# Mutating an antibody Fv against a bacterial TusA-related sulfurtransferase

The target was a bacterial TusA-related sulfurtransferase: MSEVLEFDEQVDITDKVCPLTFVTAKVAIEELDDGQVLAIRMNDGEPVQNVPRSFKEDGHKILKLNDNEDGTYTLFVRKVEE

The starting antibody, numbered sequentially along each chain, was: VH: QVQLKESGPGLVQPSQTLSLTCTVSGFSLTSNSVNWVRQATGRGLEWMGGVSKGGSTLYNSALKSRLTITRDTSKSQVFLKMHSLQSEDTATYYCARPLKQGKYVTQLLDAWGQGTTVTVSS VL: DIQMTQSPASLSASLGETVTIECRASEDIDDDLAWYQQKPGKSPQLLIYNANELETGVPSRFSGSGSGTQYSLKINSLQSEDVASYFCQHGDFDTATFGGGTKLELK

Predicted structure:
């Protein structure tokens, strides 16, 4: 059985442009507790390349990237505290 | 029948730019991504990067500064350009198709081209 | 970056034997792992994805197992056509890292 990935919060950045894309996503994950999951909907292109890298550099765990089949993607990230 | 075929020069000189073409058939570049992987004797397999079905690109960070992947969907072709070649870039270069696994994006590769051997003479 | 350590580097076995090839990841990769077979002079072919799922057309004598940082490819009842190099690979949406390979030969 295919399970839907659970998440604790979600944010949609498809209406943002750099630098608001990664800033909005970073603010959202900073509000979470350790081990909670953020789902981030974003446009294809630069956000898909840059947002996951930024979260990896911050030490969070990238879980999956989901292709929404409408030109957008949903990234699932687990908050990891220092 | 799904096929990928690499083409390009077999011999290049150091500091030159490598240009390779991957021609695909049996699937559409607008619904599938394509990756490049190379295999050097003694260094194994190295993922280089790819282009998504939407046209966005991802690169191996070690190669990013000198690597460009593009495509022409109407010709069913994906292109690799890599500048500043050195002898350690001698390898067989493959294009390959990532596996479709529901909606999850992955770089697990279910179809591979035959490969094209590139020698960088020193 | 995730590192994949594959062992052994080479392996000799007889027809009909069961062989096991190991792959260790530097961190938990949550079953995001594939196994490839590369016969001499050929390109790699996918055998196993998601650690234990058999690709279409692959004989059932191949199986994958493991979790976390430890994964194995098992070949039951070795056949002559199984002479090849085998590679593990971790891959998610933005990276792929291959193991160093295992060359399998007949005794």
């Amino acid at each position: 059985m295919s399970e839907v990935l659970e998440f604790d919060e979600q944010v949609d950045i498809t209406d943002k442009v750099c630098p608001l894309t990664f800033v909005t996503a970073k603010v959202a994950i900073e509000e979470l507790d350790d081990g909670q999951v953020l789902a981030i909907r974003m446009n294809d292109g630069e956000p898909v390349q840059n947002v996951p890298r930024s979260f990896k550099e911050d030490g969070h765990k990238i879980l999956k990237l989901n292709d929404n089949e409408d030109g957008t993607y949903t990234l699932f990230v687990r908050k990891v505290e220092e | 029948q799904v096929q990928l075929k690499e083409s390009g020069p077999g011999l290049v000189q150091p500091s030159q730019t490598l240009s390779l073409t991957c021609t695909v058939s049996g699937f559409s570049l607008t619904s599938n991504s394509v990756n490049w992987v190379r295999q050097a004797t003694g260094r194994g397999l190295e993922w280089m990067g790819g282009v998504s079905k939407g046209g966005s690109t991802l690169y191996n960070s070690a190669l990013k500064s000198r690597l460009t992947i593009t495509r022409d969907t109407s010709k069913s072709q994906v292109f690799l350009k890599m500048h500043s070649l050195q002898s350690e870039d001698t390898a067989t270069y493959y294009c390959a198709r990532p596996l479709k696994q529901g909606k999850y994006v992955t770089q697990l590769l279910d179809a591979w081209g035959q490969g094209t051997t590139v020698t960088v003479s020193s | 970056d995730i590192q994949m350590t594959q062992s052994p580097a080479s392996l000799s076995a007889s027809l009909g034997e069961t062989v096991t090839i190991e792959c260790r990841a530097s961190e938990d990769i949550d079953d995001d792992l594939a196994w490839y077979q590369q016969k001499p002079g050929k390109s790699p072919q996918l055998l196993i994805y998601n650690a234990n799922e058999l690709e279409t057309g692959v004989p059932s004598r191949f199986s994958g197992s493991g979790s976390g940082t430890q994964y194995s490819l098992k070949i039951n009842s070795l056949q002559s056509e199984d002479v090849a190099s085998y590679f593990c690979q971790h891959g998610d949406f933005d990276t792929a890292t291959f193991g160093g390979g295992t060359k399998l030969e007949l005794k």

Every structure and outcome here is a computed prediction, and none was measured in an assay.

## 1. Heavy-chain K53Q + S56P and light-chain F93Y

In CDR-H2, heavy-chain K53 formed a salt bridge with target D67, and S56 hydrogen-bonded to target D44. Light-chain F93, in CDR-L3, lay against a hydrophobic patch of target P52, I62, L65 and L75. Adding these mutations was predicted to make binding tighter, and the mutant became the running best.

The antibody shifted on the target. Heavy-chain Q53 only grazed target Y73, P56 settled against target V48 and L65, and G54 gained a backbone hydrogen bond with target G45. Light-chain Y93 kept the patch apart from L75. Trading polar contacts for nonpolar packing may have helped, but no single mutation could take the credit.

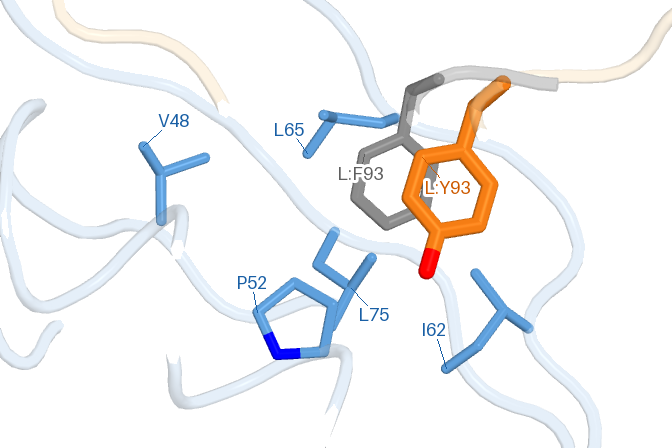
Light-chain F93Y beside target V48, P52, I62, L65 and L75, with the old side chain gray, the new one orange and target residues blue. These views use one predicted model apiece and draw its polar contacts as dashes; a bond that most other predictions lack is treated as absent in the text.

## 2. Heavy-chain G54T + G55V and light-chain E53W

Heavy-chain G54 made the backbone bond to target G45, while G55 brushed target V48, Q49 and Y73. Light-chain E53, in CDR-L2, hardly reached target M1. This mutant was modelled as a far poorer binder than the running best.

It could not be placed reliably on the target. Glycine allows close approach and backbone angles that β-branched residues resist, so CDR-H2 may have been distorted, though the tryptophan could also have contributed.

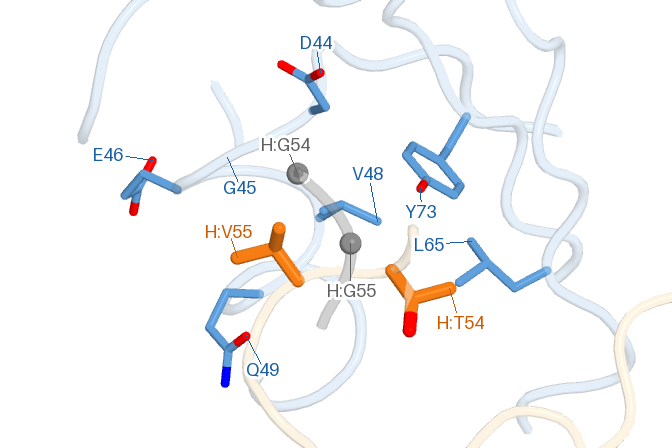
Heavy-chain G54T + G55V laid onto the earlier pose, near target D44, G45, V48, Q49 and Y73.

## 3. Heavy-chain K100H + K103T and light-chain Y93F

In CDR-H3, heavy-chain K100 skimmed target E69, and K103 rested on target N66 while pairing backbones with D67. Light-chain Y93 covered the hydrophobic patch. The predicted verdict was a severely impaired binder.

No dependable pose emerged. Phenylalanine had fitted light-chain position 93 in the starting design, so suspicion fell more on the lysine mutations, which removed positive charge near acidic target D67 and E69.

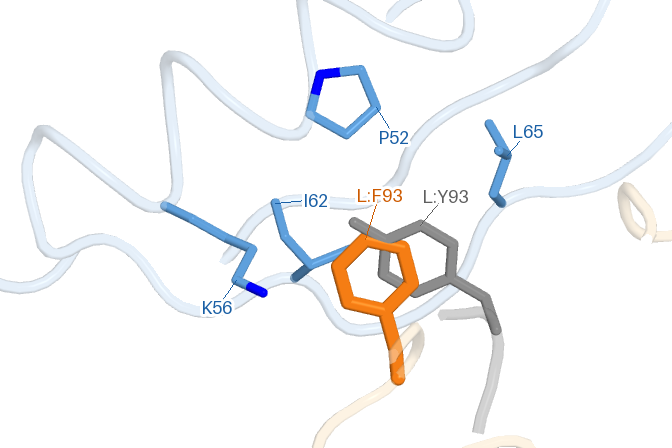
Light-chain Y93F with target P52, K56, I62 and L65.

## 4. Heavy-chain P56N and light-chain D32G

Heavy-chain P56 sat against target V48 and L65, and light-chain D32, in CDR-L1, made a salt bridge with target K64. Adding this pair was expected to make binding much weaker.

Heavy-chain N56 turned to target D44 and G45, hydrogen-bonding to the former, and G54 lost its backbone bond. Light-chain G32 had no lasting contact. The new hydrogen bond apparently could not repay the lost packing and salt bridge.

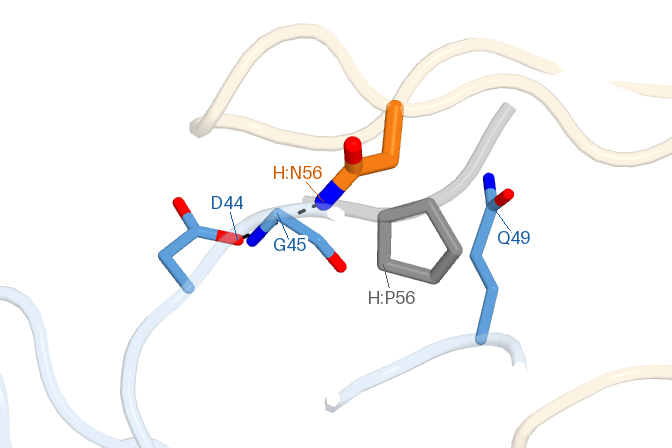
Heavy-chain P56N near target D44, G45 and Q49, with the old binder laid onto the new pose.

## 5. Heavy-chain G55F + K103Y

Heavy-chain G55 lightly touched target V48, Q49 and Y73, and K103 lay along target N66 and D67. The mutant was predicted to be a poorer binder than the running best.

Heavy-chain F55 reached target V48, L65 and Y73, while Y103 kept the backbone bond and spread over target N66, D67 and E69. These richer contacts did not explain the decline. Losing the glycine's flexibility or the lysine's charge might have outweighed them.

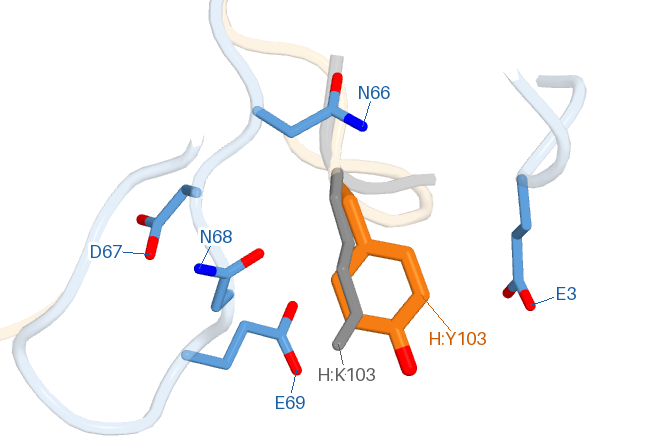
Heavy-chain K103Y with target E3, N66, D67, N68 and E69.

## 6. Heavy-chain T57I and light-chain Y93D

Heavy-chain T57, in CDR-H2, hydrogen-bonded through its backbone to target Q49. Light-chain Y93 leaned on target P52, I62 and L65. The computed verdict was a badly impaired binder.

The docking arrangement became uncertain. Isoleucine could in principle have kept a backbone bond, so the likelier cause was the aspartate, whose charge is costly to bury against nonpolar side chains.

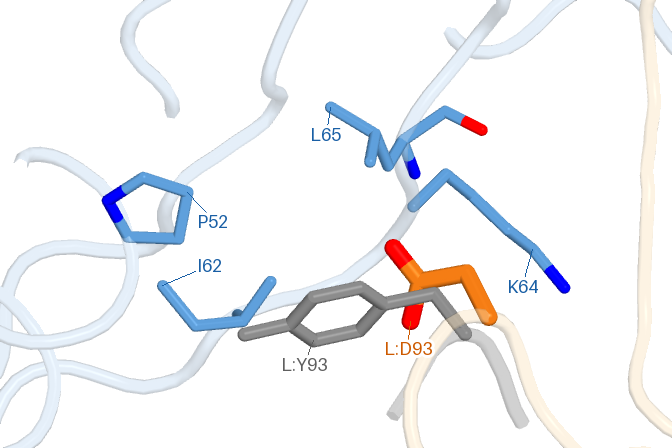
Light-chain Y93D laid onto the earlier pose, with target P52, I62, K64 and L65.

## 7. Heavy-chain Y104F + V105I

In CDR-H3, heavy-chain Y104 rested on target K64. V105 touched target L65 and paired with its backbone, at the edge of a strand. Adding these mutations was predicted to tighten binding, and they were carried into the new running best.

Heavy-chain F104 contacted target K64 and N66. I105 kept the backbone bond and extended its packing to target D67 and Y73. CDR-H2 adjusted too: G55 gained a backbone bond to target D44, G54 lost its bond to target G45, and P56 left target V48. A fuller nonpolar fit along the strand was a plausible cause, although the mutations were not separated.

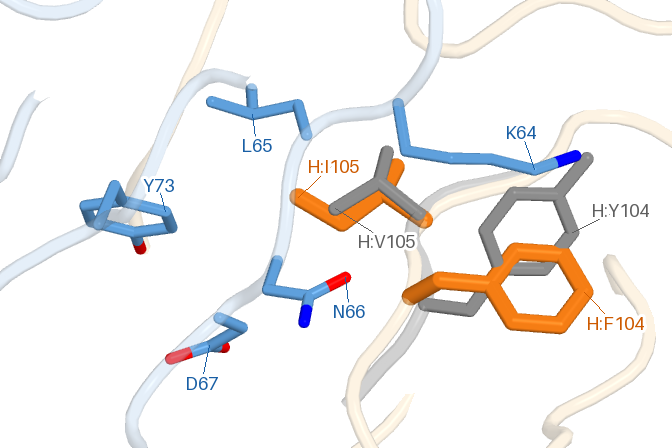
Heavy-chain Y104F + V105I with target K64, L65, N66, D67 and Y73.

## 8. Light-chain Y93N

Light-chain Y93 now lay against target P52, K56, I62 and L65, between a helix and a strand. With asparagine there, the antibody was modelled as a far poorer binder than the running best.

This mutation alone left the complex without a trustworthy pose. A small polar amide presumably could not cover the patch as the ring had, which suggested that this position anchored the interface.

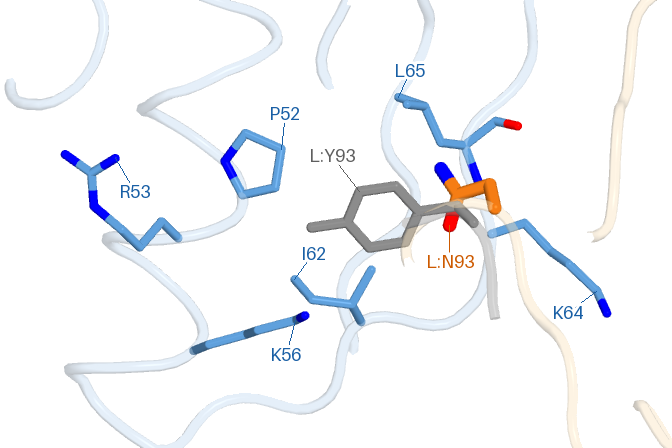
Light-chain Y93N laid onto the earlier pose, with target P52, K56, I62 and L65.

## 9. Light-chain D28S + D31M + Y93E

In CDR-L1, light-chain D28 made a backbone hydrogen bond to target K61, and D31 had no regular partner. Y93 occupied the hydrophobic patch. The predicted verdict was a greatly impaired binder.

No binding mode was convincing. Despite the nearby target R53 and K56, glutamate probably suited the nonpolar patch poorly. The CDR-L1 mutations may have added to the loss.

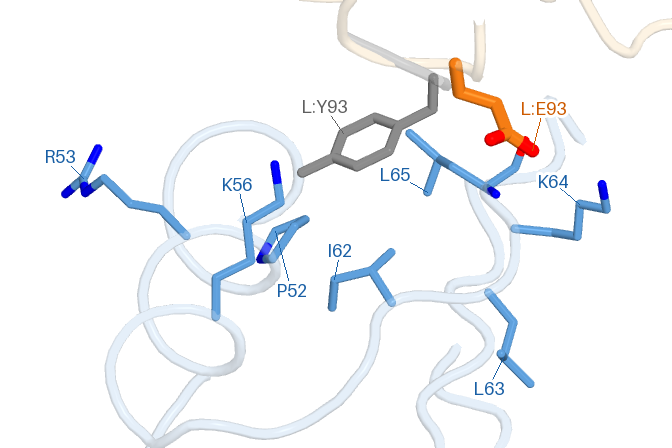
Light-chain Y93E laid onto the earlier pose, with target P52, R53, K56, I62 and L65.

## 10. Heavy-chain F104L

Heavy-chain F104 lay across target K64 and N66. Introducing leucine was predicted to make binding tighter, and this mutant became the running best.

Heavy-chain L104 retained only target K64, so the contacts offered no clear explanation. A smaller aliphatic side chain may simply have sat more comfortably along the lysine's hydrocarbon stem.

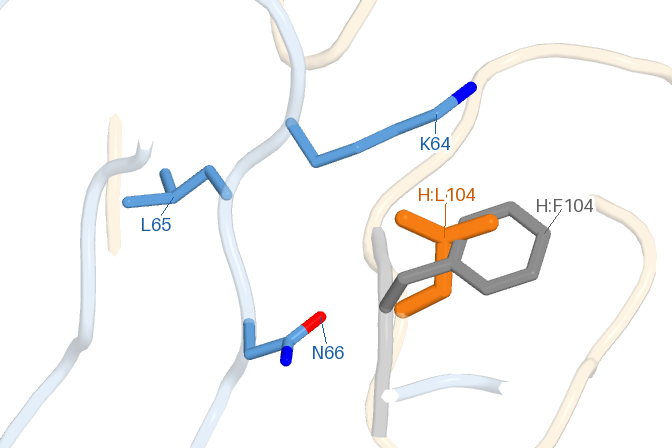
Heavy-chain F104L with target K64, L65 and N66.

## 11. Heavy-chain L104F and light-chain N50S

Heavy-chain L104 leaned on target K64, and light-chain N50, in CDR-L2, just reached target M1. The calculation made this mutant a poorer binder than the running best.

Heavy-chain F104 touched target E3 and K64, and G55 and T57 gained hydrogen bonds to target Q49. Light-chain S50 had no persistent contact. The decline agreed with the preference for leucine in mutant 10, though the serine's share was unknown.

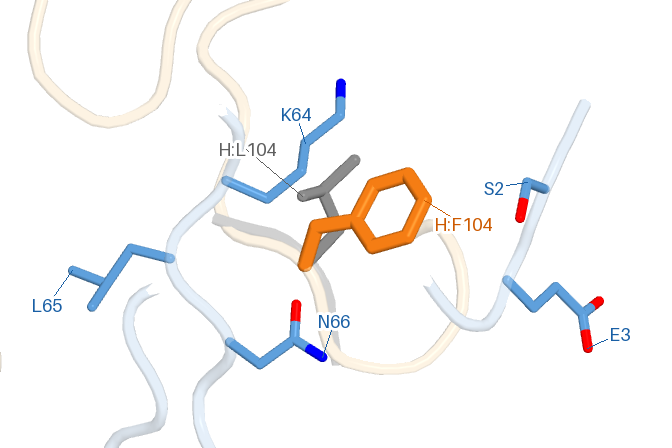
Heavy-chain L104F with target S2, E3, K64, L65 and N66.

## 12. Light-chain D32P

Light-chain D32 still held its salt bridge with target K64. The predicted verdict on proline was a roughly equivalent binder, and the running best stayed unchanged.

Light-chain P32 made no stable contact, but D30 found a salt bridge with target R78, and heavy-chain T57 hydrogen-bonded to target Q49. These may have compensated. The lost bridge therefore looked dispensable, hinting that mutant 4 had suffered more from losing heavy-chain P56 or from the flexibility of light-chain G32.

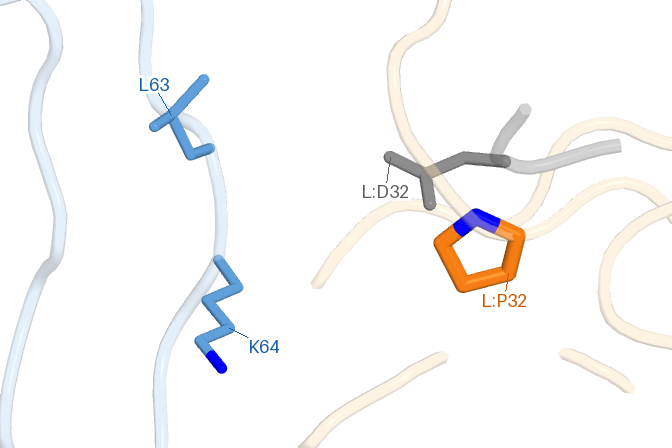
Light-chain D32P beside target L63 and K64.

## 13. Heavy-chain G54F and light-chain Y93L

Heavy-chain G54 lay at the fringe of target D44 and Y73, and light-chain Y93 covered target P52, I62 and L65. Adding this pair was expected to weaken binding greatly.

The mutant's position on the target was unresolved. Leucine may have been unable to replace a broad, flat ring, or the phenylalanine may have disrupted the CDR-H2 turn.

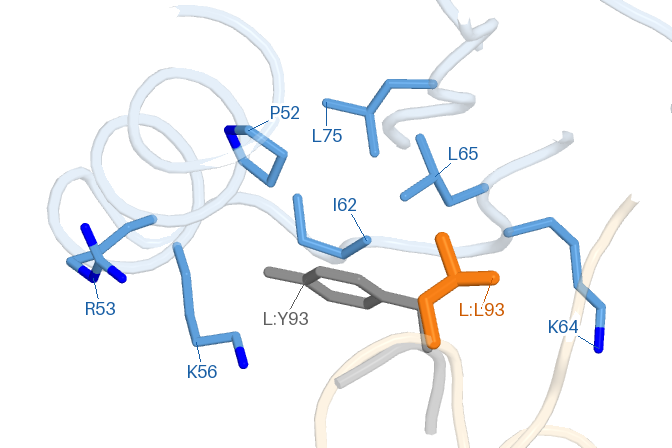
Light-chain Y93L laid onto the earlier pose, with target P52, I62, L65 and L75.

## 14. Heavy-chain G102L + K103R

Heavy-chain G102, in CDR-H3, had no consistent target contact. K103 rested on target N66 and D67 and bonded to the D67 backbone. This mutant was predicted to be a much poorer binder than the running best.

Heavy-chain L102 touched target E3. R103 kept the backbone bond and its packing on target D67 but exchanged N66 for E69, while light-chain D94 gained a salt bridge with target K56. Little in these contacts accounted for so large a drop. With the charge preserved, the loop may have needed the glycine's flexibility or the lysine's slimmer shape.

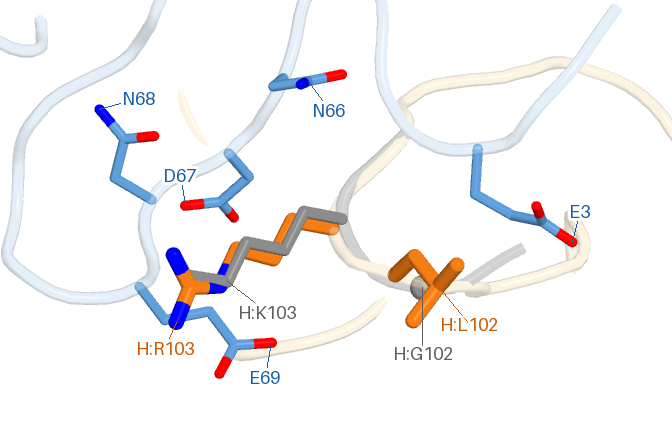
Heavy-chain G102L + K103R with target E3, N66, D67, N68 and E69.

## 15. Heavy-chain G55V and light-chain E53Q + Y93I

Heavy-chain G55 hydrogen-bonded through its backbone to target D44 and Y73. Light-chain E53 had no settled contact, and Y93 sat on the hydrophobic patch. The computed verdict was a heavily impaired binder.

No credible pose was found. Valine may have strained CDR-H2, and isoleucine may have fitted the patch badly. The glutamine, at a position without steady contact, was the least likely cause.

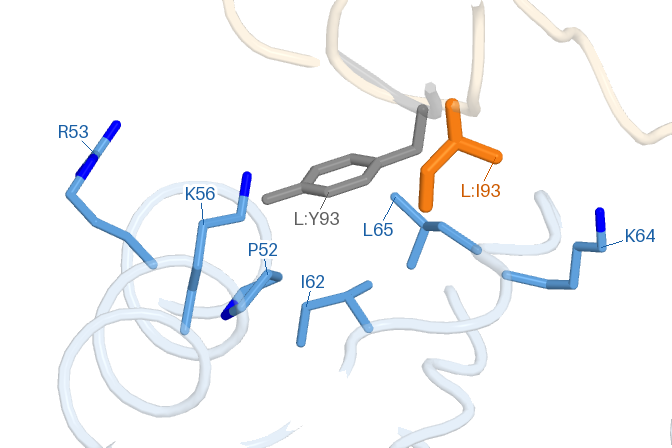
Light-chain Y93I laid onto the earlier pose, with target P52, K56, I62 and L65.

## The best design and what the target wants

Mutant 10 was the best overall, with a confidently modelled interface and far better predicted binding than the start. It carried heavy-chain K53Q + S56P + Y104L + V105I and light-chain F93Y.

Its sequence was: VH: QVQLKESGPGLVQPSQTLSLTCTVSGFSLTSNSVNWVRQATGRGLEWMGGVSQGGPTLYNSALKSRLTITRDTSKSQVFLKMHSLQSEDTATYYCARPLKQGKLITQLLDAWGQGTTVTVSS VL: DIQMTQSPASLSASLGETVTIECRASEDIDDDLAWYQQKPGKSPQLLIYNANELETGVPSRFSGSGSGTQYSLKINSLQSEDVASYFCQHGDYDTATFGGGTKLELK

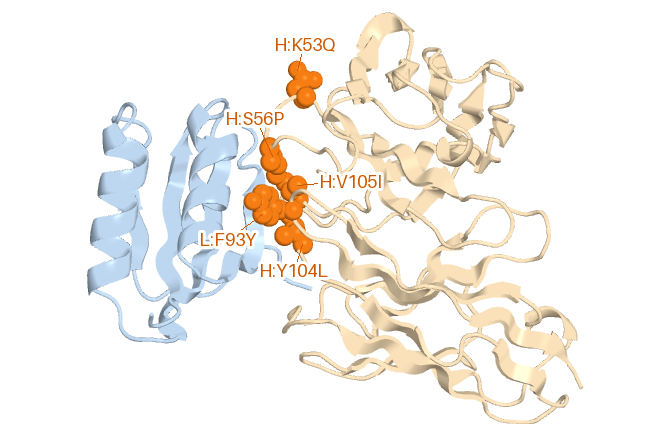
The final complex, with the target pale blue, the binder pale orange and side chains that differ from the start as orange spheres.

The predictions favored an aromatic ring at light-chain 93, covering target P52, I62 and L65. They also favored CDR-H3 running along the target's strand, with heavy-chain K103 and I105 pairing backbones with target D67 and L65. Leucine was preferred to phenylalanine at heavy-chain 104, beside target K64. In CDR-H2, the best models had heavy-chain P56 against target L65 and the G55 backbone bonded to target D44 and Y73. In CDR-L1, light-chain D28 bonded to target K61, while the D32 salt bridge appeared replaceable.

The predictions argued against small polar or acidic residues at light-chain 93, and less certainly against aliphatic ones. They also discouraged replacing heavy-chain G54, G55, G102 or K103, although those were only changed alongside other mutations. Overall, they favored snug nonpolar packing and backbone hydrogen bonds around target L65 over added bulk or extra contacts at the rim.